# Nanobody swaps against a DUF5666 domain-containing protein

The target was a DUF5666 domain-containing protein from a marine sediment metagenome.

Target sequence: MPQLVGEASHRVDGQMGTSTKSGKITSIRTDWEDKLLARIDVEYPNGNSSEGPAPTITDTITVTKKQSKQLALGDHIKVTTSIEKVG

Starting nanobody, numbered sequentially along the chain: QVQLVETGGGLVQAGGSLRLSCAASGNGFKYYAMGWYRQAPGKQRELVAAITPDGETDYADSVQGRFTISRDNAKNAVYLQMNSLTPEDTAVYFCNAKRVAGEIAVPDAEYWGQGTQVTVSS

In silico complex, binder last:
């Protein structure tokens, strides 16, 4: 099963932390401007709901077209984010 | 954050050549797909040439064979060599950077330069 794993960081006088969350690919599409690229939408859980479907949030991640050939709708990927204070 | 600064634009006679440069500052240049776009007055901005982090290139049909995109990851720079220029190439040319997932998957990020004017006279 293909996986795309990594992290984003925003530095502040040093690295303060990272988080990793797993999301499900809900869309794979060629970038409308650059045919060498594809855009993927990744849906994550975002809290709980006592009164209906649990809320979700979606990120869009850009990959090369070559990378996208190893991904499919419904695949799970891990996305890592770092948050650092700047200044 | 990435800042992009274009240089090399100017006035040139038809049939001439120009070389555009785009200097990128900030971290992670090797993770960015780079592109040159252009916009003539009254027209939509169009992609002219694109290059992936690993060096794959693509070109608009109107410039294929005349323009060459290249990158130098050591210098954090991307270039556009423009040969056999015609007045139809007159436009503001913009450098673009789009973050591509590599070993690290990150949310989308896209940055633009301020543009450099290219004018091709008859």
């Amino acid at each position: 099963m293909p996986q795309l794993v990594g992290e984003a960081s925003h530095r502040v006088d040093g690295q303060m932390g990272t988080s990793t969350k797993s999301g499900k690919i809900t869309s794979i599409r060629t970038d409308w401007e650059d045919k060498l690229l594809a855009r993927i939408d990744v849906e994550y859980p975002n809290g709980n709901s006592s009164e209906g479907p649990a809320p979700t949030i979606t990120d869009t991640i850009t990959v090369t077209k070559k990378q996208s050939k190893q991904l499919a709708l419904g695949d799970h990927i891990k996305v890592t984010t770092s948050i650092e204070k700047v200044g | 954050q990435v800042q992009l600064v274009e240089t090399g634009g100017g006035l040139v006679q038809a049939g001439g050549s120009l070389r555009l440069s785009c200097a990128a500052s900030g971290n992670g240049f090797k993770y960015y797909a780079m592109g040159w776009y252009r916009q003539a007055p009254g027209k939509q901005r169009e992609l002219v040439a694109a290059i992936t982090p690993d060096g794959e290139t693509d070109y608009a049909d109107s410039v294929q064979g005349r323009f060459t995109i290249s990158r130098d990851n050591a210098k954090n720079a991307v270039y556009l060599q423009m040969n056999s220029l015609t007045p139809e190439d007159t436009a503001v040319y913009f450098c673009n950077a789009k973050r591509v997932a590599g070993e690290i998957a990150v949310p989308d990020a896209e940055y633009w330069g301020q543009g450099t004017q290219v004018t091709v006279s008859s």

Nothing was measured in the lab: every structure and every effect described here was a computational prediction.

## CDR2 and the CDR3 backbone

The first mutant, P53S/G102K/V106S, ranked far lower than the starting design, which served as the reference. The three original residues had only grazed the target's T64, Q67 and I61, respectively, yet the mutant could not be placed reliably. Proline restricts a backbone and glycine frees it, so altered loop shape was one possible cause.

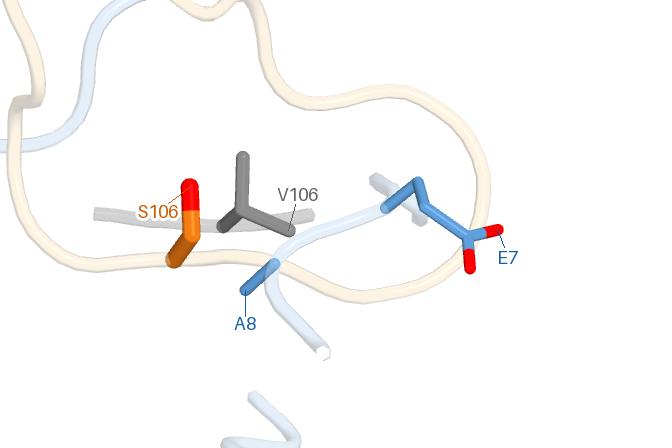
Binder swap V106S near target E7 and A8, with the old side chain in gray, the new one in orange and target residues in blue. Each close-up shows one of several predicted models, with close polar atoms joined by dashes; the description keeps to bonds found in a majority of the models.

Predicted affinity fell sharply with D58E/K98S/A101V/P107N, and no dependable complex emerged. In CDR3, K98 had formed salt bridges with target D31 and E33, which serine could not replace. Binder A101 had hydrogen-bonded through its backbone to target T62 and Q67, an arrangement that a branched valine might have crowded.

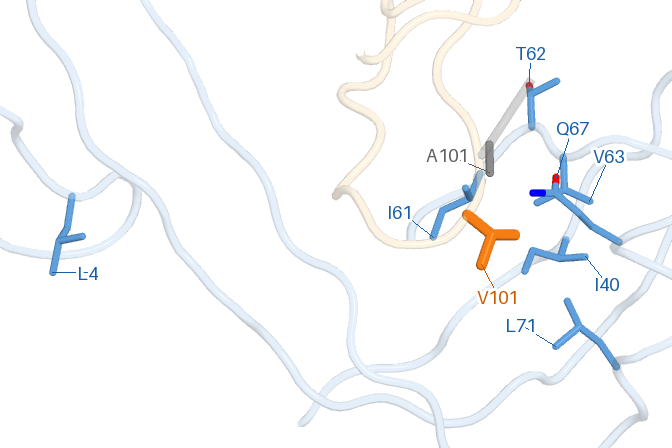
Binder swap A101V among target I61, T62, V63 and Q67.

A105S/V106F/D108S left predicted binding about level, so the reference stayed. Binder S108 gave up aspartate's salt bridge to target R39 but still hydrogen-bonded to target T60 and T62. Meanwhile S105 made a backbone hydrogen bond with target T80, and F106 rested against target S82. The gains and losses may have cancelled.

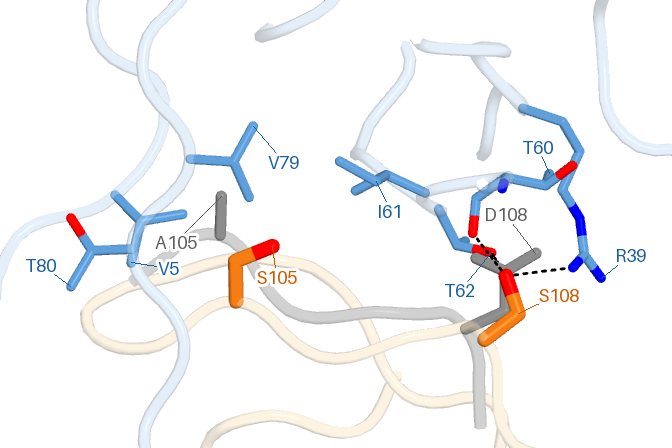
Binder swaps A105S/D108S with target R39, T60, T62 and T80.

E103G/A105V/P107R was predicted to impair binding and was dropped. Binder V105 lay against target V79 instead of I61, and R107 formed a salt bridge with target D59, while binder D108 lost its packing on target I61. The new charge pair evidently did not offset the other changes.

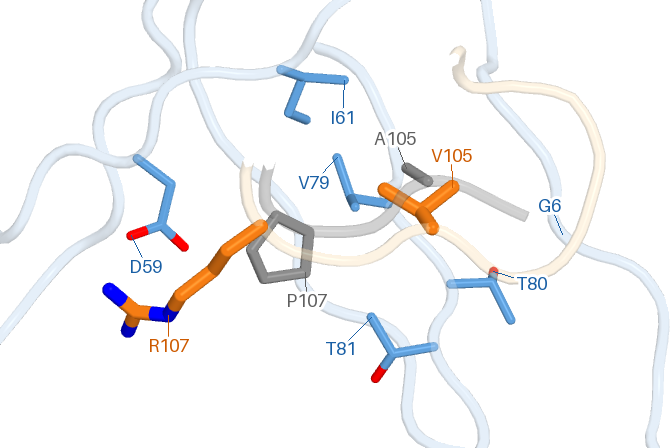
Binder swaps A105V/P107R near target D59, I61 and V79, with the old binder laid onto the new pose.

## The CDR3 base and neighboring loops

With D58N/D108E/E110Q, predicted affinity rose, and this mutant became the reference. Binder E110 had sat near the target's E33, like charge against like charge. Neutral Q110 removed that pairing and packed against target W32. Binder E108 kept the salt bridge to target R39, and N58 stayed on target L36.

The pose also shifted, bringing binder P107 onto target V79 and breaking the hydrogen bond from framework Y37 to target E33. Relief of repulsion was a plausible explanation for the gain, although no swap was tested alone.

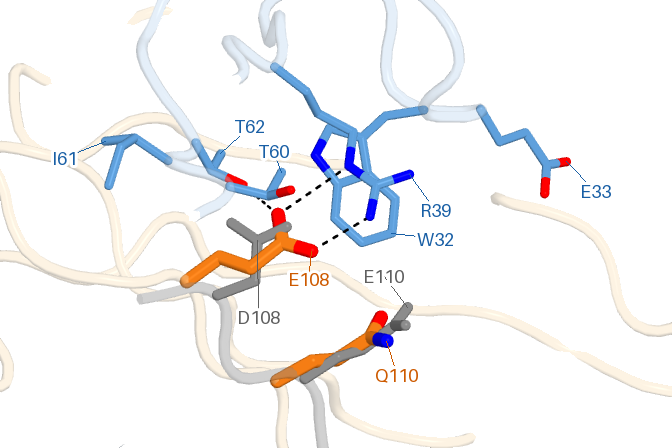
Binder swaps D108E/E110Q with target W32, E33, R39 and T60.

G28K/R99Y/G102H ranked far below the new reference and gave no trustworthy pose. Binder G28 in CDR1 had lacked a steady contact, while R99 and G102 had only brushed target T62 and Q67. These contacts did not explain the loss, though replacing two glycines could have strained the loops.

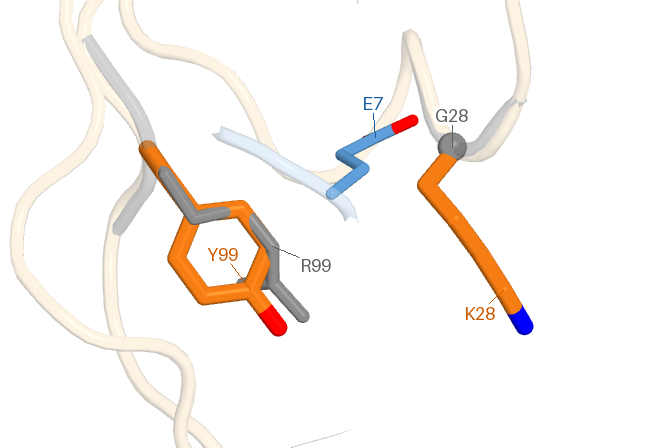
Binder swaps G28K/R99Y near target E7, with the mutant laid onto the reference pose.

T52A/K98M/Y111K was predicted to impair binding severely, leaving the binding mode unresolved. In the reference, T52 of CDR2 lay against target L36 and K98 against target W32, while Y111 had no steady partner. Alanine offered less packing surface, and methionine kept lysine's approximate length but removed its charge near an acidic target loop.

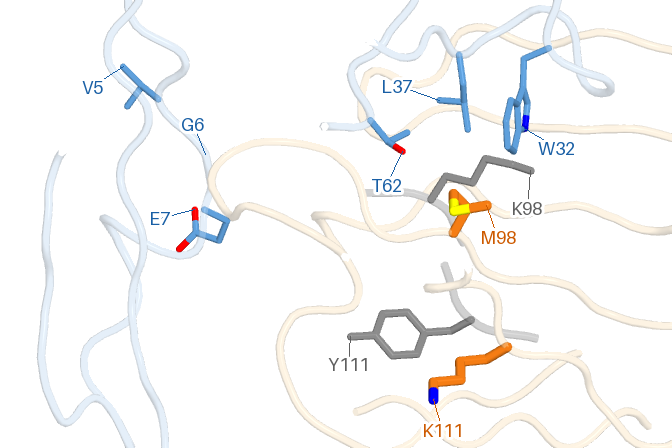
Binder swaps K98M/Y111K with target E7, W32, L37 and T62.

Y32F/P53R/N58L/K98G also brought a steep fall in predicted affinity, with no reliable placement. Glycine removed the K98 side chain that had met target W32. Leucine at binder position 58 might have suited target L36, but it also put a greasy group near the target's charged D34 and K35. Neither effect could be separated from the other swaps.

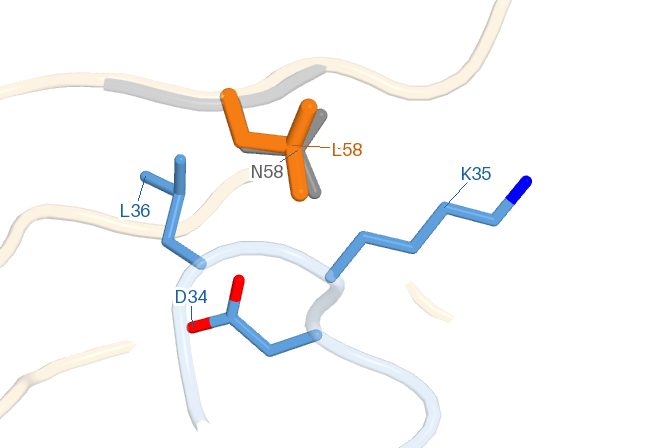
Binder swap N58L beside target D34, K35 and L36, with the mutant laid onto the reference pose.

## CDR3 along the target's strands

The mutant Y32G/E56D/I104L/A105K ranked much lower, and its pose was uncertain. Binder E56 had packed on target L36, and I104 on target T80. Binder A105 had rested on target V79 while pairing its backbone with target T80. A charged lysine was probably a poor match for that nonpolar spot.

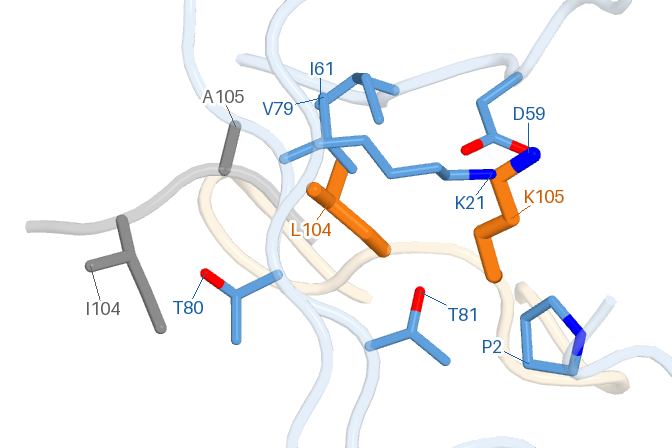
Binder swaps A105K/I104L near target I61, V79 and T80, with the mutant laid onto the reference pose.

Predicted affinity hardly moved with G28N/A105F/P107R/E108S, and the reference was kept. Binder F105 reached a hydrophobic patch of target I61, V63, L71, I77 and V79 while preserving the backbone bond to target T80. Binder R107 paired with target D59, and S108 lost the salt bridge to target R39 but hydrogen-bonded to target T60 and T62. There was room for an aromatic ring at 105, but the extra packing brought no net gain in this combination.

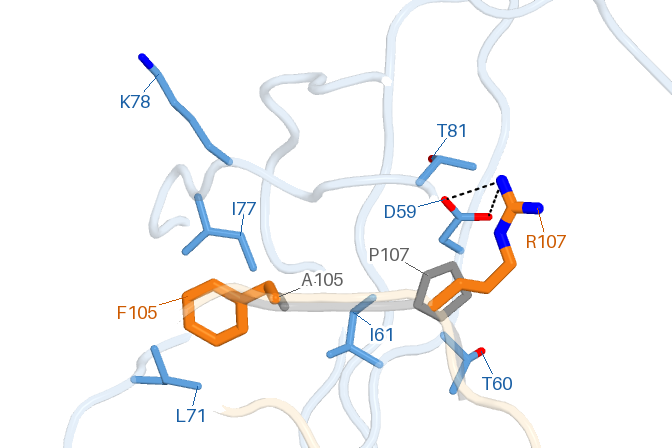
Binder swaps A105F/P107R with target D59, I61, L71 and I77.

Y32N/E56W/T57F/A101Q was predicted to weaken binding greatly, and no convincing complex formed. It placed two bulky aromatics in CDR2, where E56 had packed on target L36 and T57 had skimmed it. It also enlarged binder A101, whose backbone bonds to target T62 and Q67 may have needed a close approach.

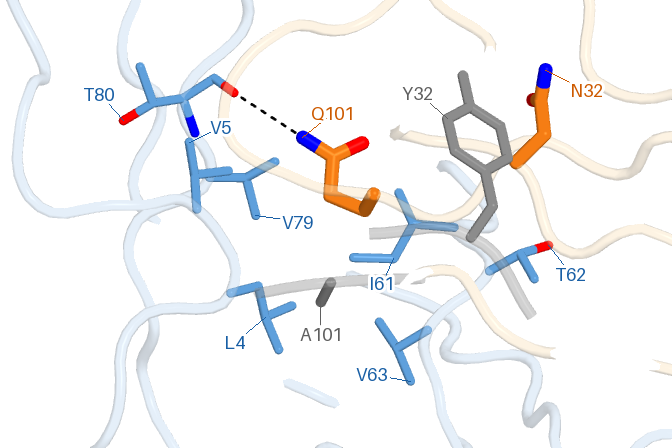
Binder swaps A101Q/Y32N with target I61, T62 and V63.

A33L/E56H/R99Q/I104L fell far down the ranking, again without a dependable pose. The small A33 in CDR1 had fitted against target L37, so leucine may have been too large there. However, the residues meeting target L36 and T80 changed too, leaving the cause open.

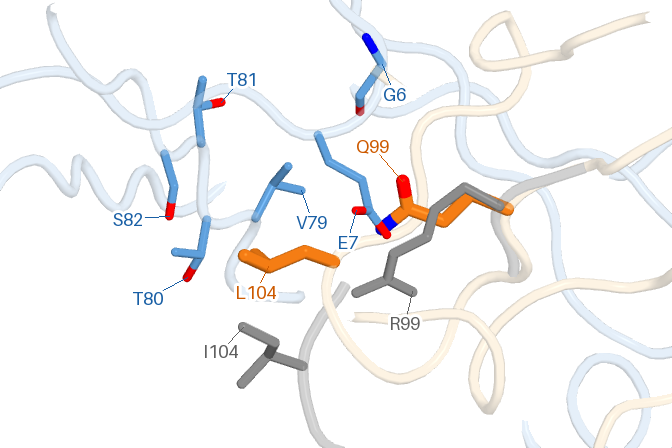
Binder swaps I104L/R99Q near target E7, V79 and T80, with the mutant laid onto the reference pose.

For V100I/G102R/I104P, predicted affinity dropped steeply. Binder I100 kept valine's contact with target V63 and traded target T62 for L37, while R102 found no steady partner. Binder P104 lost isoleucine's packing on target T80 and merely grazed target E7. Losing a glycine and adding a proline may have reshaped the CDR3 tip.

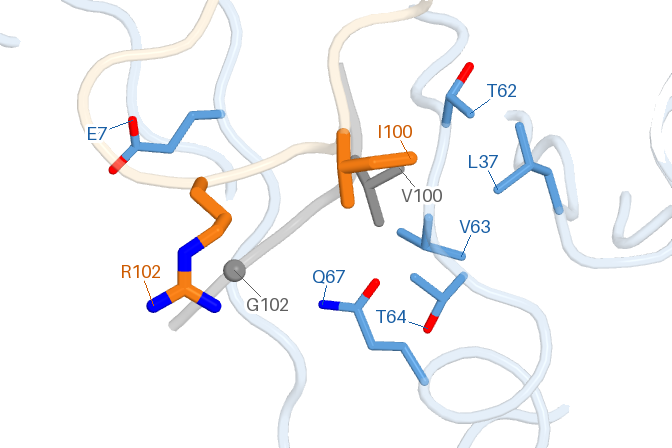
Binder swaps V100I/G102R with target L37, T62, V63 and Q67.

## The CDR2 edge and the CDR3 flanks

N58D/P107R/E108D ranked far lower, with a shifted pose. Binder D58 gained a salt bridge to target K35, and D108 kept the one to target R39. However, position 108 lost its contacts with target T60, I61 and T62, position 107 left target V79, and I104 left target T80. Salt bridges apparently could not compensate for CDR3 loosening from the strands. Aspartate at 108 had made those contacts in the starting design, so its shorter length alone was an unlikely cause.

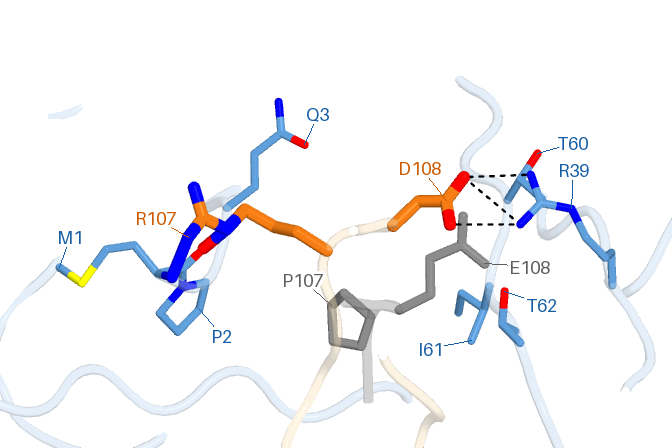
Binder swaps E108D/P107R with target R39, T60, I61 and T62.

A large loss of predicted affinity followed N27H/K98M/R99N/A105D, which could not be positioned with confidence. Like every earlier mutant lacking K98, it fared badly. It also put a carboxylate where binder A105 had met target V79, a nonpolar setting in which shedding water would be costly.

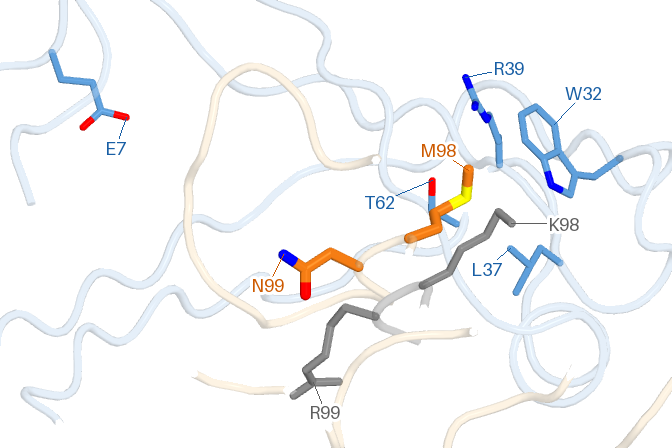
Binder swaps K98M/R99N with target W32, L37, R39 and T62.

E56M/A105K/Y111L was predicted to impair binding heavily, and its placement was unreliable. It removed the charge from binder position 56, beside target L36, and again brought lysine to the site on target V79. The result fitted the idea that position 105 tolerated charge poorly, without proving it.

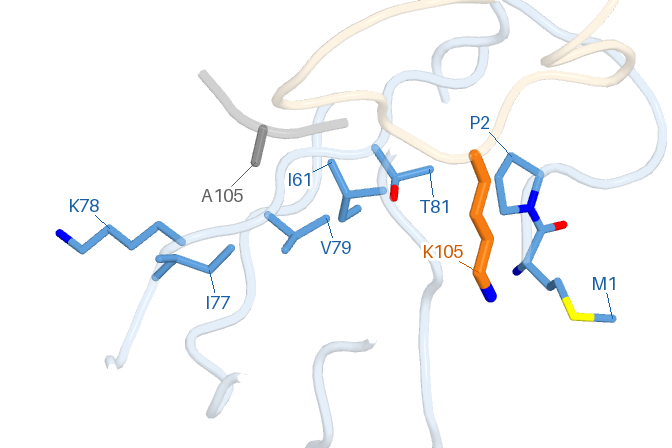
Binder swap A105K near target I61, I77 and V79, with the mutant laid onto the reference pose.

A50L/N58L/V100L/A101L ranked far beneath the reference and yielded no credible pose. Binder A50 had touched target D34, a poor partner for leucine, and V100 and A101 had lain close along target T62 and V63. Four leucines may have overfilled an already snug interface.

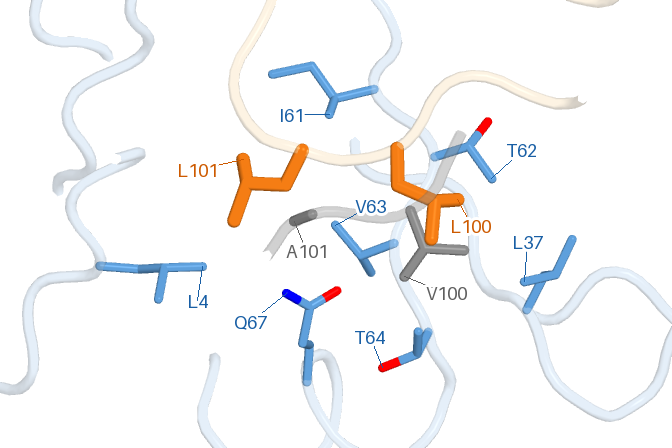
Binder swaps A101L/V100L with target L37, T62, V63 and Q67.

T57I/N58D/I104E/E108S was predicted to improve binding and became the reference. Binder D58 formed a salt bridge with target K35 while staying on target L36, and E104 added a hydrogen bond to its packing on target T80. Binder S108 gave up target R39, but its small hydroxyl suited hydrogen bonding along target T60 and T62. Binder I57 still only skimmed target L36, while T52 gained contact with target T64.

N58D and E108S had each appeared in mutants that brought no gain, so the credit belonged to the combination.

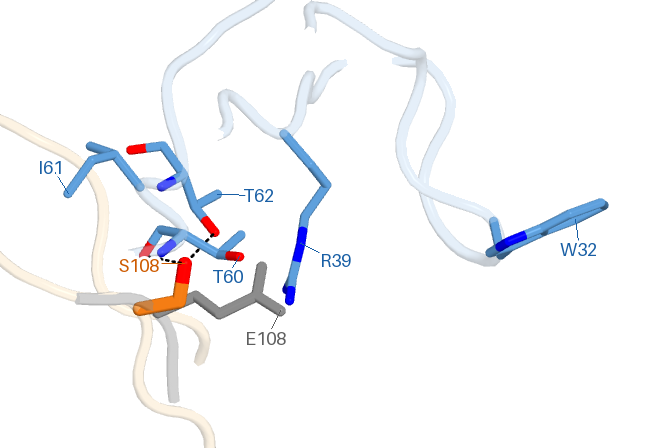
Binder swap E108S with target R39, T60, I61 and T62.

Against this reference, E56D/A105L/V106I showed a large fall in predicted affinity. Binder D56 gained a salt bridge to target K66, L105 added packing on target I77, and I106 remained peripheral. Elsewhere, framework L47 lost target D34 and binder T52 lost target T64. Those losses may have mattered, but the contacts did not fully explain so large a drop.

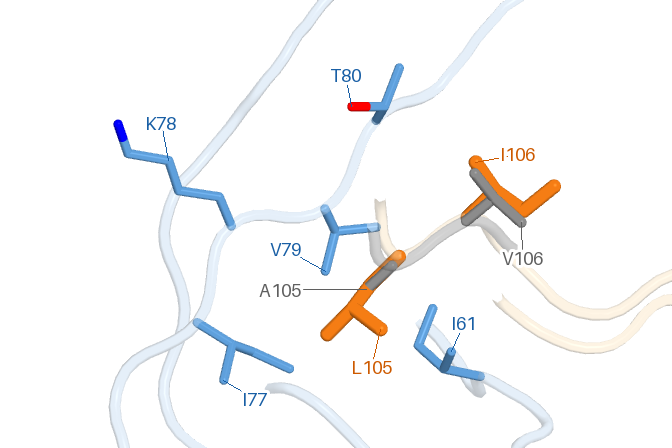
Binder swaps A105L/V106I with target I61, I77, V79 and T80.

## The whole interface

The best design carried T57I/I104E/D108S/E110Q relative to the start, with position 58 back at aspartate. It ranked far higher than the starting nanobody, although its predicted interface was only moderately confident.

Final sequence: QVQLVETGGGLVQAGGSLRLSCAASGNGFKYYAMGWYRQAPGKQRELVAAITPDGEIDYADSVQGRFTISRDNAKNAVYLQMNSLTPEDTAVYFCNAKRVAGEEAVPSAQYWGQGTQVTVSS

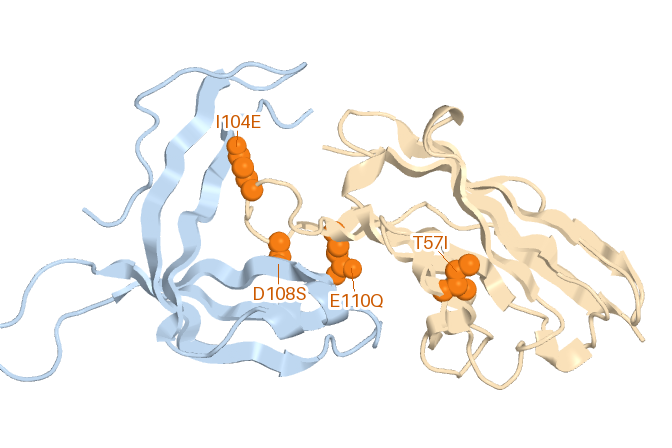
The final complex, with the target in pale blue, the binder in pale orange and side chains differing from the start as orange spheres.

Because swaps always came in groups, the preferences at single positions remained inferences. The predictions favored a CDR3 that paired its backbone with the target's strands: A101 with target T62, A105 with target T80 and S108 with target T60. Compact nonpolar side chains supported it, with V100 on target V63 and both A105 and P107 on target V79. Polar E104 and S108 suited the target's threonines, and a salt bridge to target R39 appeared dispensable.

Around the target's 31–37 segment, the predictions favored complementary charges. Binder K98 paired with target D31 and E33, framework R45 with target E33, and D58 with target K35, while neutral Q110 avoided a like-charge pairing. Binder A33 and T52 covered target L37 and L36, and D54 paired with target K66 nearby.

The predictions argued against replacing binder K98, E56 or R99, enlarging A101 or G102, and putting a charge at 105, since every mutant that did so ranked far lower. They also gave little reason to add bulk or salt bridges at the expense of CDR3's close fit along the target's strands.